# Side-chain choices in a minibinder against an adenine nucleotide alpha hydrolase family protein

A site that mixes exposed hydrophobic groups with lysines and arginines poses a chemical problem: a binder must cover the nonpolar surface while leaving nearby charges with water or a polar partner. Here the site belongs to an adenine nucleotide alpha hydrolase ATP-binding family protein from Spirochaetales, and the binder is a helical protein of 68 residues. All structures and binding effects are computed with a model, not measured.

Target sequence: MANRFLRTARADTVVQKLTAKAILERNLIAEGDRILIAASGGKDSTVMAWALSALKPALKRDYELEAIHISSDFCACCKKSALSQQLAGWGIPFTDLFVPVIGRLKEGEKMNCYWCSTQRRTELLKYAVENNFNKIALGHHLDDIIETFFMNMTAKGELSTMPMLLSYRKYPVSLIRPLGYLEEQQIIACAAEKDILKAVCTCPYGINSKRRDMRKRIAEFTGNSGAMKRRMLKALSTGEKALSAEKE

Starting binder: PKKMTRQEIKYDNTKIEFRMIDLSDDLAGVLDEIRWNAGKATPAHLARIADLKAQLAELAARKRANNA

Predicted structure:
């Protein structure tokens, strides 16, 4: 069942409303924050960058936005100029940082998505600390969160997922996921409205078949209901997970 | 009698909208429960629907009053 108040709105309005809701309800952005946007060049991170810029007047708090793109020695993507121009149009300064992801592999090791994500995350944190960013914004959305929850539950026996707010103990930095209430389809629709798909970079190692299969199974289970997926997220965020109870 | 400022009205409307989104998701949830019950609404389902619709109507009226 589709949420009536979301179904009839324009895609950019839906993205703004649900992003603002996530920020305000989960305290993702505070006054004076310096936010480093992880600009992968994909639709999700670019829509996130737009939404964070567009929401500045509505959120009534001053925060700074800068974007970083981590390029690597295995990617021949040449869309960085288009990405930089699009971000500049929204008032977001752009930095490209080269990381030799393959060049850091030890002898006998193979390139994989875990290694790539680890190298990118490490450099992102390092850059944020060195340049006094206290927030790093990642473009994961509701479908990513629900997928990770099911993968952790079924593979690890853990009731966990990627948090919408993660505070590091070792660093004065927090990760935020302000698109966490949005379905991928809502982001796709917004990207089309904002003409974002032209600036997409793709990773030649990128697609995890287990995650793709999980996304398909979740779509079947939920009937692609955003309302059901948001209720699943609500259940995770309340933390009441008891197999035993006391009767009053 | 105390009248809200323009800024207080905008903030209230934002909170109303967030609450209406949540209540609409909850209403969709009751409709899902009915579907899983072979399309048969129980008295508890009907009471919950009536309560959710009443809350939505009250919030809509409050938003209209704020915008008047």
């Amino acid at each position: 069942m589709a949420n009536r108040f979301l179904r009839t709105a324009r895609a950019d309005t839906v993205v703004q409303k649900l992003t603002a809701k996530a920020i305000l309800e989960r305290n993702l952005i505070a006054e004076g924050d310096r936010i480093l946007i992880a600009a992968s060049g994909g639709k999700d991170s670019t829509v996130m960058a737009w939404a964070l810029s567009a929401l500045k007047p509505a959120l009534k708090r001053d925060y700074e936005l800068e974007a970083i793109h981590i390029s690597s020695d295995f990617c021949a993507c040449c869309k960085k100029s288009a990405l930089s121009q699009q971000l500049a149009g929204w008032g977001i300064p752009f930095t490209d940082l080269f990381v030799p992801v393959i060049g850091r592999l030890k002898e006998g090791e193979k390139m994989n998505c875990y290694w790539c994500s680890t190298q990118r995350r490490t450099e992102l944190l390092k850059y944020a600390v060195e340049n006094n960013f206290n927030k790093i914004a990642l473009g994961h959305h509701l479908d990513d969160i629900i997928e990770t929850f099911f993968m952790n539950m079924t593979a690890k026996g853990e009731l966990s997922t990627m948090p919408m707010l993660l505070s590091y103990r070792k660093y004065p930095v927090s990760l935020i996921r302000p698109l966490g209430y949005l379905e991928e389809q809502q982001i796709i629709a917004c990207a089309a409205e904002k003409d974002i798909l032209k600036a997409v970079c793709t990773c030649p190692y990128g697609i995890n078949s287990k995650r793709r299969d999980m996304r398909k199974r979740i779509a079947e289970f939920t009937g692609n209901s955003g309302a059901m997926k948001r209720r699943m997220l609500k259940a995770l965020s309340t933390g009441e997970k008891a197999l035993s109870a006391e009767k009053e | 009698p105390k009248k809200m400022t323009r800024q207080e009205i905008k903030y209230d409307n934002t909170k109303i909208e967030f609450r209406m989104i949540d209540l609409s998701d909850d209403l969709a949830g009751v409709l899902d429960e009915i579907r899983w019950n072979a399309g048969k609404a129980t008295p508890a389902h009907l009471a919950r629907i009536a309560d959710l619709k009443a809350q939505l109507a009250e919030l809509a009226a409050r938003k209209r009053a704020n915008n008047a």

Each design is made from, and compared with, the best design so far, initially the starting binder. Mutations always refer to the binder.

1. Should the binder carry E17N/S24L, its affinity is predicted to fall. On its first helix, Glu17 gives up the charge that pairs with target Lys17, and Ser24, against target Phe5, becomes bulkier. No reliable pose emerges, and either change could be responsible.

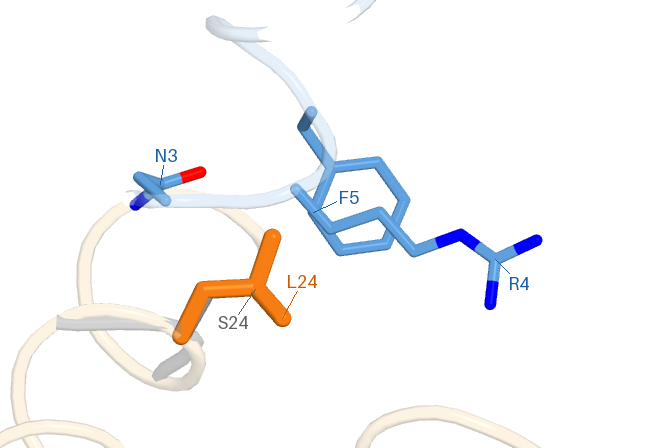
S24L overlaid on the earlier pose near target Asn3, Arg4 and Phe5, with the old side chain gray, the new one orange and target residues blue. Here and below, any dashes link polar atoms that lie close in one sampled model; the text counts only contacts that most of the models share.

2. Under D26T/D32V, the modelled interface becomes far weaker. Binder Asp26 only grazes target Lys234, whereas Asp32 forms a salt bridge with target Arg231. Losing that bridge seems the likelier cost, although the new arrangement is uncertain.

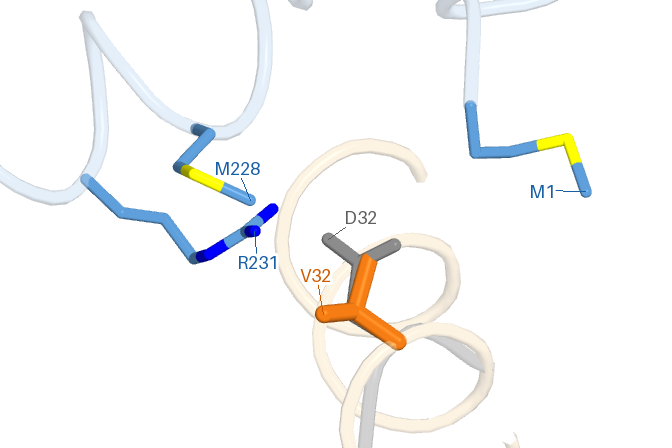
D32V overlaid on the earlier pose, with target Met1, Met228 and Arg231.

3. Carrying D25N/D26K, the predicted complex appears far less stable and has no dependable geometry. Binder Asp25 ordinarily pairs with target Arg230 and hydrogen-bonds to target Asn3. Asparagine keeps its shape but removes the charge, while the new lysine adds positive charge near target Lys234. Both plausibly suit this basic patch poorly.

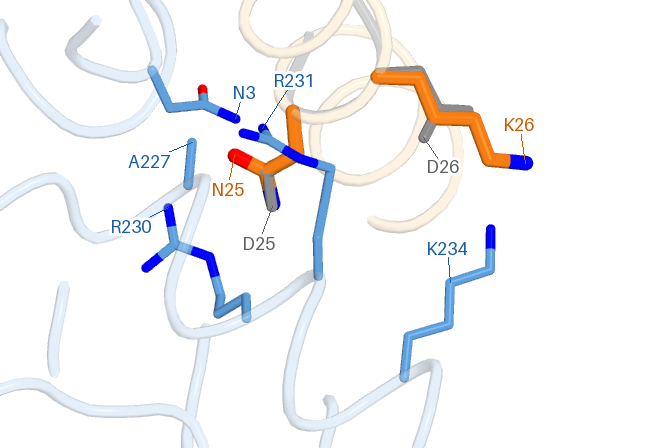
D25N/D26K overlaid on the earlier pose, with target Asn3, Arg230, Arg231 and Lys234.

4. Consider I21K/D26K. It greatly hurts predicted binding. Binder Ile21 rests against target Leu6 and Lys21, so lysine here would probably bury a charge beside a like charge. The model cannot place this variant reliably, and D26K may share the blame.

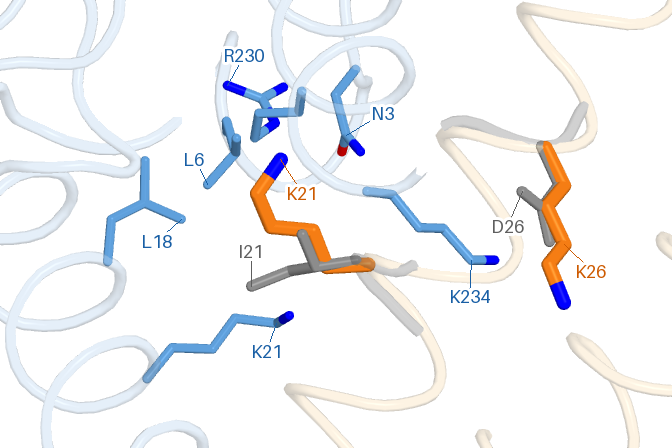
I21K/D26K overlaid on the earlier pose, with target Leu6, Leu18, Lys21 and Lys234.

5. Should the binder carry Q7E/S24T, its affinity is expected to hold steady. Glu7 gains a backbone hydrogen bond to target Lys60, and Thr24 touches target Asn3 as well as Phe5. Binder Leu31 and Leu56, however, lose their respective contacts with target Met1 and Phe5, perhaps cancelling the gains. The starting binder is retained.

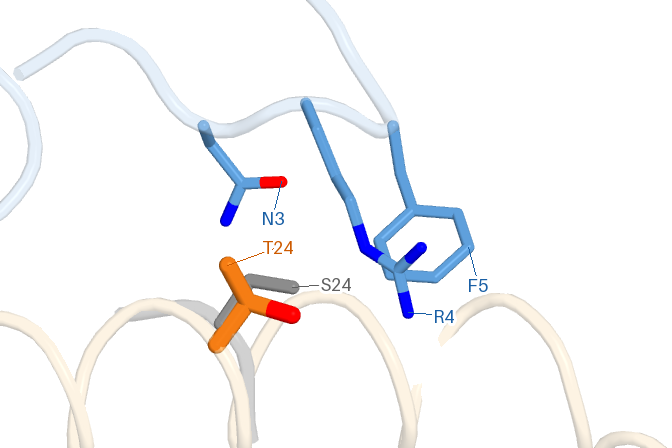
S24T beside target Asn3, Arg4 and Phe5.

6. Under E17W/F18T/I21E/A28E, the computed interface becomes weaker. The binder loses its acidic partner for target Lys17, the ring covering target Ala20, Lys21 and Leu24, and the hydrocarbon against target Leu6. It also puts a charge where Ala28 meets target Met1. With no trustworthy pose, these possible costs remain inferences.

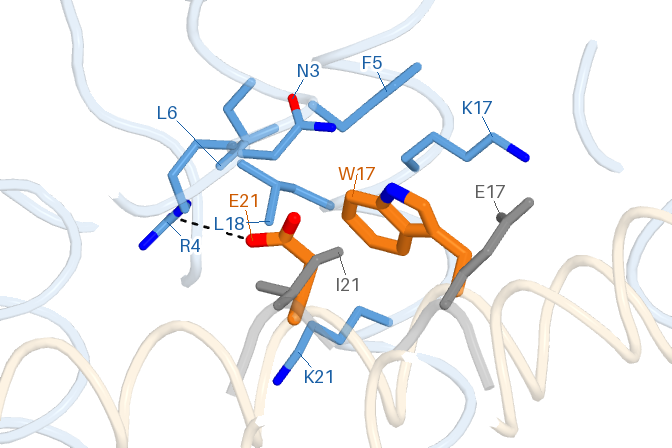
I21E and E17W among target Phe5, Leu6, Lys17 and Lys21.

7. Carrying E17D/L31Y, the modelled complex appears more stable. The shorter Asp17 preserves the salt bridge to target Lys17 and lies against target Phe5, which now meets binder Ile21 instead of Ser24 and Leu56. Tyr31 only brushes target Met1. Repacking around Phe5 may explain the gain, and both mutations are carried forward.

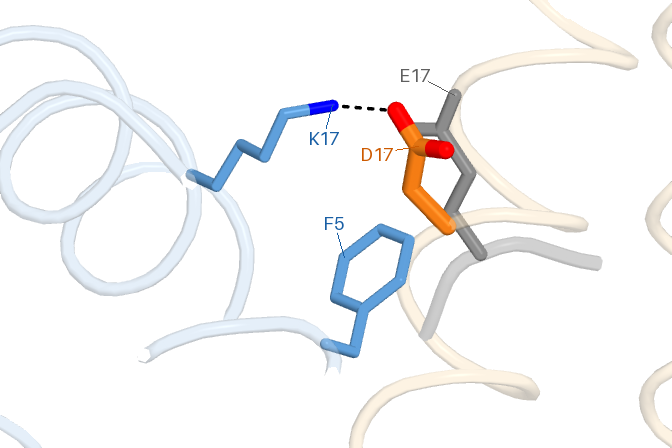
E17D beside target Phe5 and Lys17.

8. Consider F18V/D25E. It helps predicted binding. Val18 retains only the contact with target Lys21, while Glu25 keeps the salt bridge to target Arg230 without aspartate's other hydrogen bonds. Binder Tyr11 now nestles against target Leu24 and Leu59 and hydrogen-bonds to Arg61, possibly because removing the phenylalanine ring lets the helix settle. This becomes the best design so far.

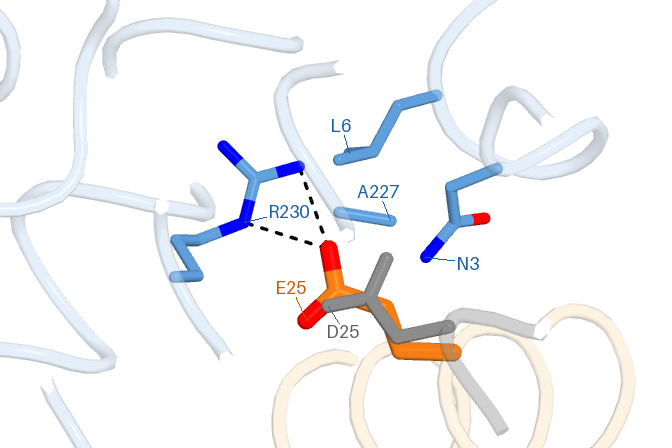
D25E with target Asn3, Leu6, Ala227 and Arg230.

9. Should the binder carry V18Y/A28Y, its predicted affinity falls sharply. Small side chains facing target Lys21 and Met1 become large rings, and no clear pose results. Since position 18 has already accommodated phenylalanine, crowding at position 28 is a reasonable suspicion.

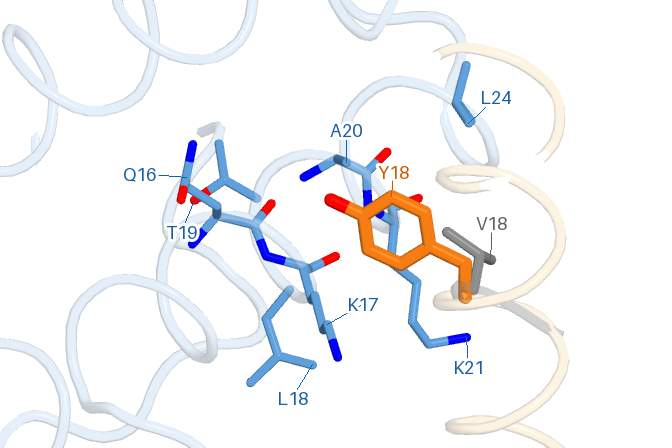
V18Y overlaid on the earlier pose, with target Lys17, Ala20, Lys21 and Leu24.

10. Under D17A/E25Y, the predicted interface becomes much weaker. Ala17 still touches target Lys17, and Tyr25 hydrogen-bonds to target Arg230, but both salt bridges disappear. Binder Met20, Ile21 and Ala28 also lose contacts near the target's N-terminus, suggesting that the disturbance spreads along the helix.

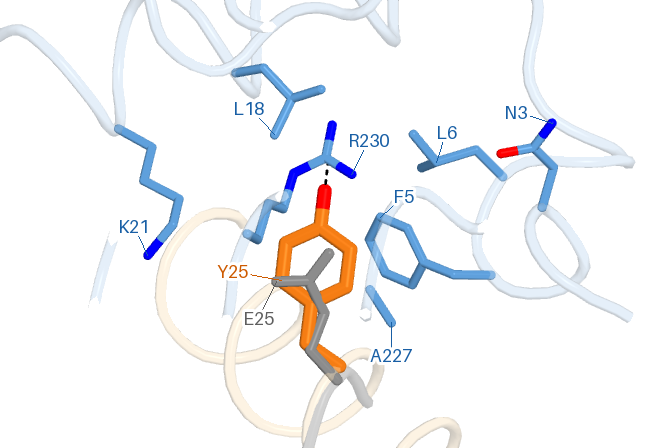
E25Y with target Asn3, Leu6, Ala227 and Arg230.

11. Carrying K10R/K15R/V18L/E25V, the computed complex appears far less stable, and the binder docks differently. Leu18 reaches target Lys21 and Leu24, but neither new arginine finds a lasting partner. Val25 lies against target Thr13, Gln16 and Lys17, suggesting that the lost bridge to target Arg230 helps set the binder's orientation.

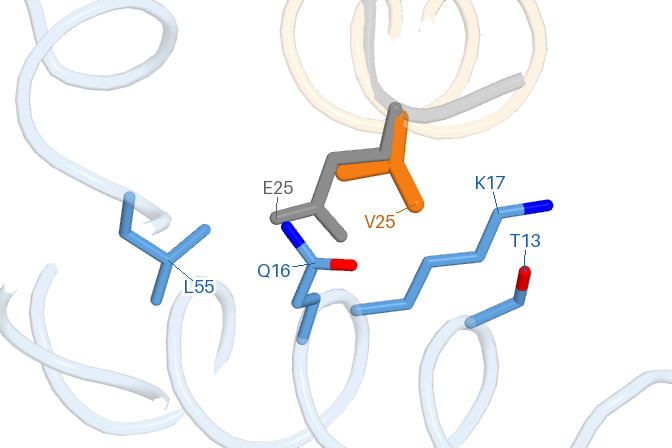
E25V near target Thr13, Gln16 and Lys17, with the old binder overlaid on the new pose.

12. Consider Q7V/D17P. It severely hurts predicted binding and leaves the pose unresolved. Binder Gln7 only skims target Pro57 and Lys60, whereas Asp17 engages target Phe5 and Lys17. Proline is the likelier problem, because it removes both the charge and a backbone hydrogen-bond donor within the helix.

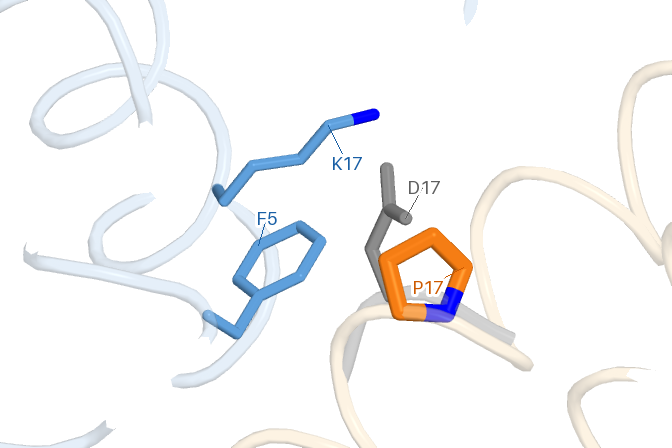
D17P beside target Phe5 and Lys17.

13. Should the binder carry K10M/A28D, its computed affinity stays about the same. Met10 lies more fully against target Pro57 and Ala58. Meanwhile target Met1 loses its packing with binder position 28 and its backbone hydrogen bond with binder Asp32. The effects may offset each other, and neither mutation is kept here.

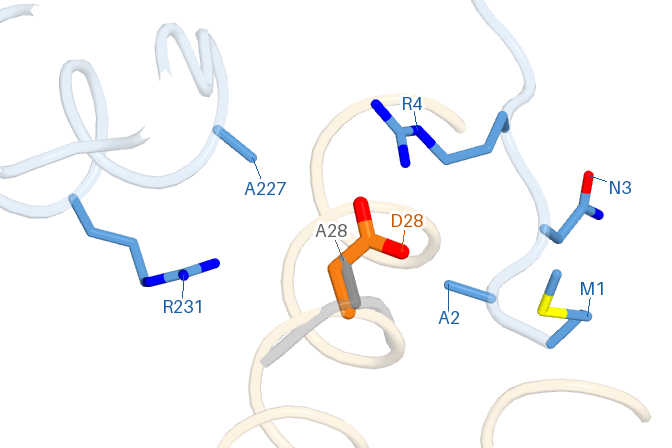
A28D with target Met1, Ala2, Asn3, Arg4 and Ala227.

14. Under E25R/A28Y, the modelled interface becomes far weaker. Arginine would face target Arg230 with a like charge, and tyrosine could crowd target Met1. Both explanations rest on the earlier geometry, since the variant has no convincing pose.

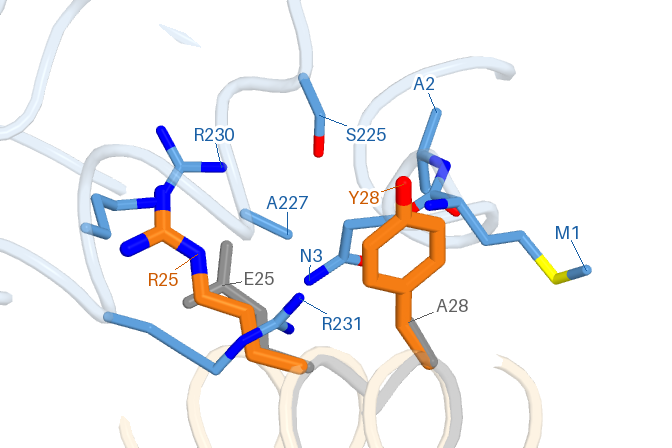
E25R/A28Y overlaid on the earlier pose, with target Met1, Asn3, Arg230 and Arg231.

15. Carrying V18W/I21Y, the predicted complex appears much less stable. Binder Ile21 fits among target Phe5, Leu6, Lys17, Leu18 and Lys21, the last of which also touches binder Val18. Two large aromatics probably overfill this space, though the model settles on no definite placement.

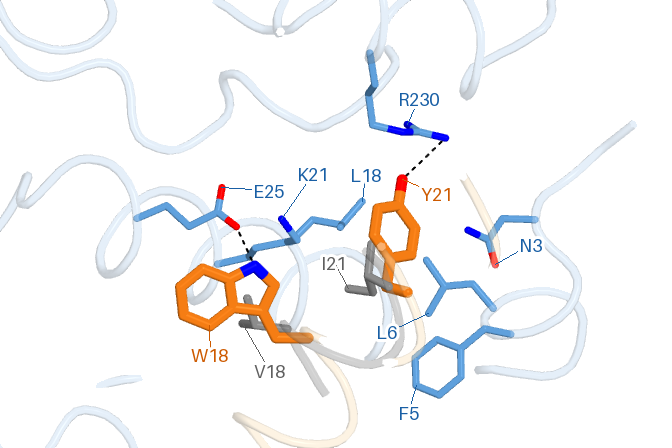
I21Y and V18W among target Phe5, Leu6, Leu18 and Lys21.

16. Consider K10M/D17N/E25D/E33L. It improves predicted binding. Met10 covers target Pro57 and Ala58, and Asn17 stays against target Phe5 and Lys17 without a salt bridge. Asp25 keeps its bridge to target Arg230 and recovers a hydrogen bond to target Asn3 and a backbone hydrogen bond to Arg231. Leu33 makes no persistent target contact. No single mutation can be credited, and all four are carried forward.

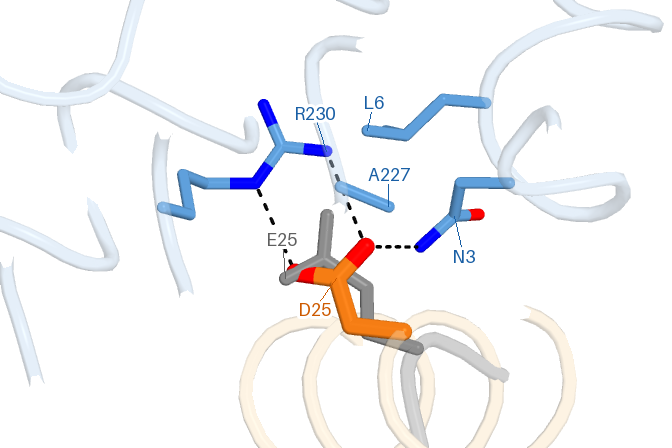
E25D with target Asn3, Leu6, Ala227 and Arg230.

17. Should the binder carry N17I/V18N/I21Y/Y31L, its affinity is expected to fall steeply. Asn18 still meets target Lys21, but binder positions 17 and 21 both leave target Phe5, and position 31 releases target Met1. Binder Tyr11, Thr14 and Asp25 also lose hydrogen bonds, perhaps because the bulky Tyr21 displaces the helix.

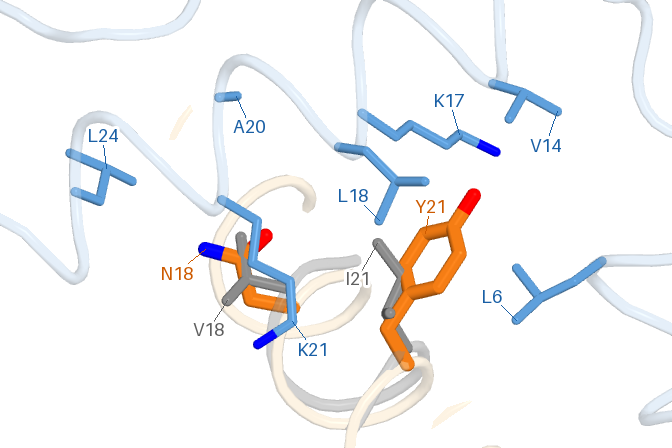
I21Y and V18N among target Leu6, Lys17, Leu18 and Lys21.

18. Under Q7E/I21L/D22L/K63S, the computed interface becomes far weaker. Leu21 loses the contact with target Leu6 and the backbone hydrogen bond to Asn3, Leu22 cannot pair with target Lys21, and Glu7 remains peripheral. These losses apparently outweigh the removal of like charges near target Glu25 and Lys17, and a new salt bridge from binder Asp26 to target Lys234.

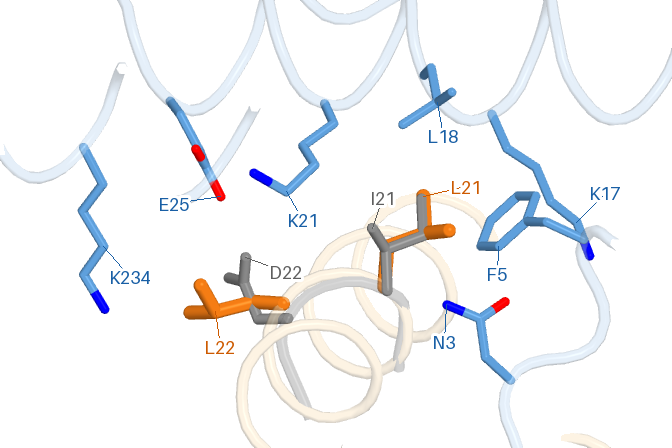
I21L and D22L with target Asn3, Phe5, Lys21, Glu25 and Lys234.

Design 16 is the best overall and is predicted to bind far better than the starting binder. Its net mutations are K10M/E17N/F18V/L31Y/E33L.

Final sequence: PKKMTRQEIMYDNTKINVRMIDLSDDLAGVYDLIRWNAGKATPAHLARIADLKAQLAELAARKRANNA

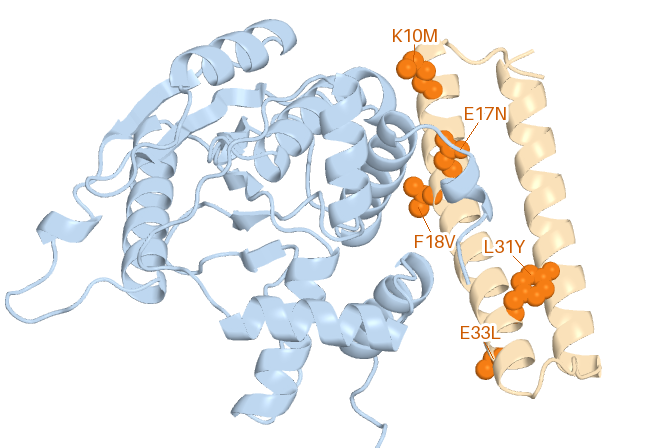
The final complex, with the target pale blue, the binder pale orange and side chains that differ from the start as orange spheres.

The predictions favor a binding helix centred on Ile21 and an acid at position 25. Isoleucine fits among target Phe5, Leu6 and Leu18, while either aspartate or glutamate pairs with target Arg230. Binder Asp22 and Asp32 add salt bridges to target Lys21 and Arg231, respectively. Nearby, the favored designs use compact side chains: aspartate or asparagine at 17, valine at 18 and alanine at 28. Larger groups extend the interface, with binder Met10 on target Pro57 and Ala58, Tyr11 on target Leu24 and Leu59, Met20 on target Phe5, Tyr31 on target Met1 and Trp36 on target Met228.

Because every design combines mutations, these preferences are inferred rather than isolated. Within that limit, the predictions argue against replacing Ile21, even with leucine, putting a neutral or positive residue at 25, or exchanging the acids at 22 and 32 for hydrocarbons. They also disfavor proline within the binding helix and large rings at 18 or 28.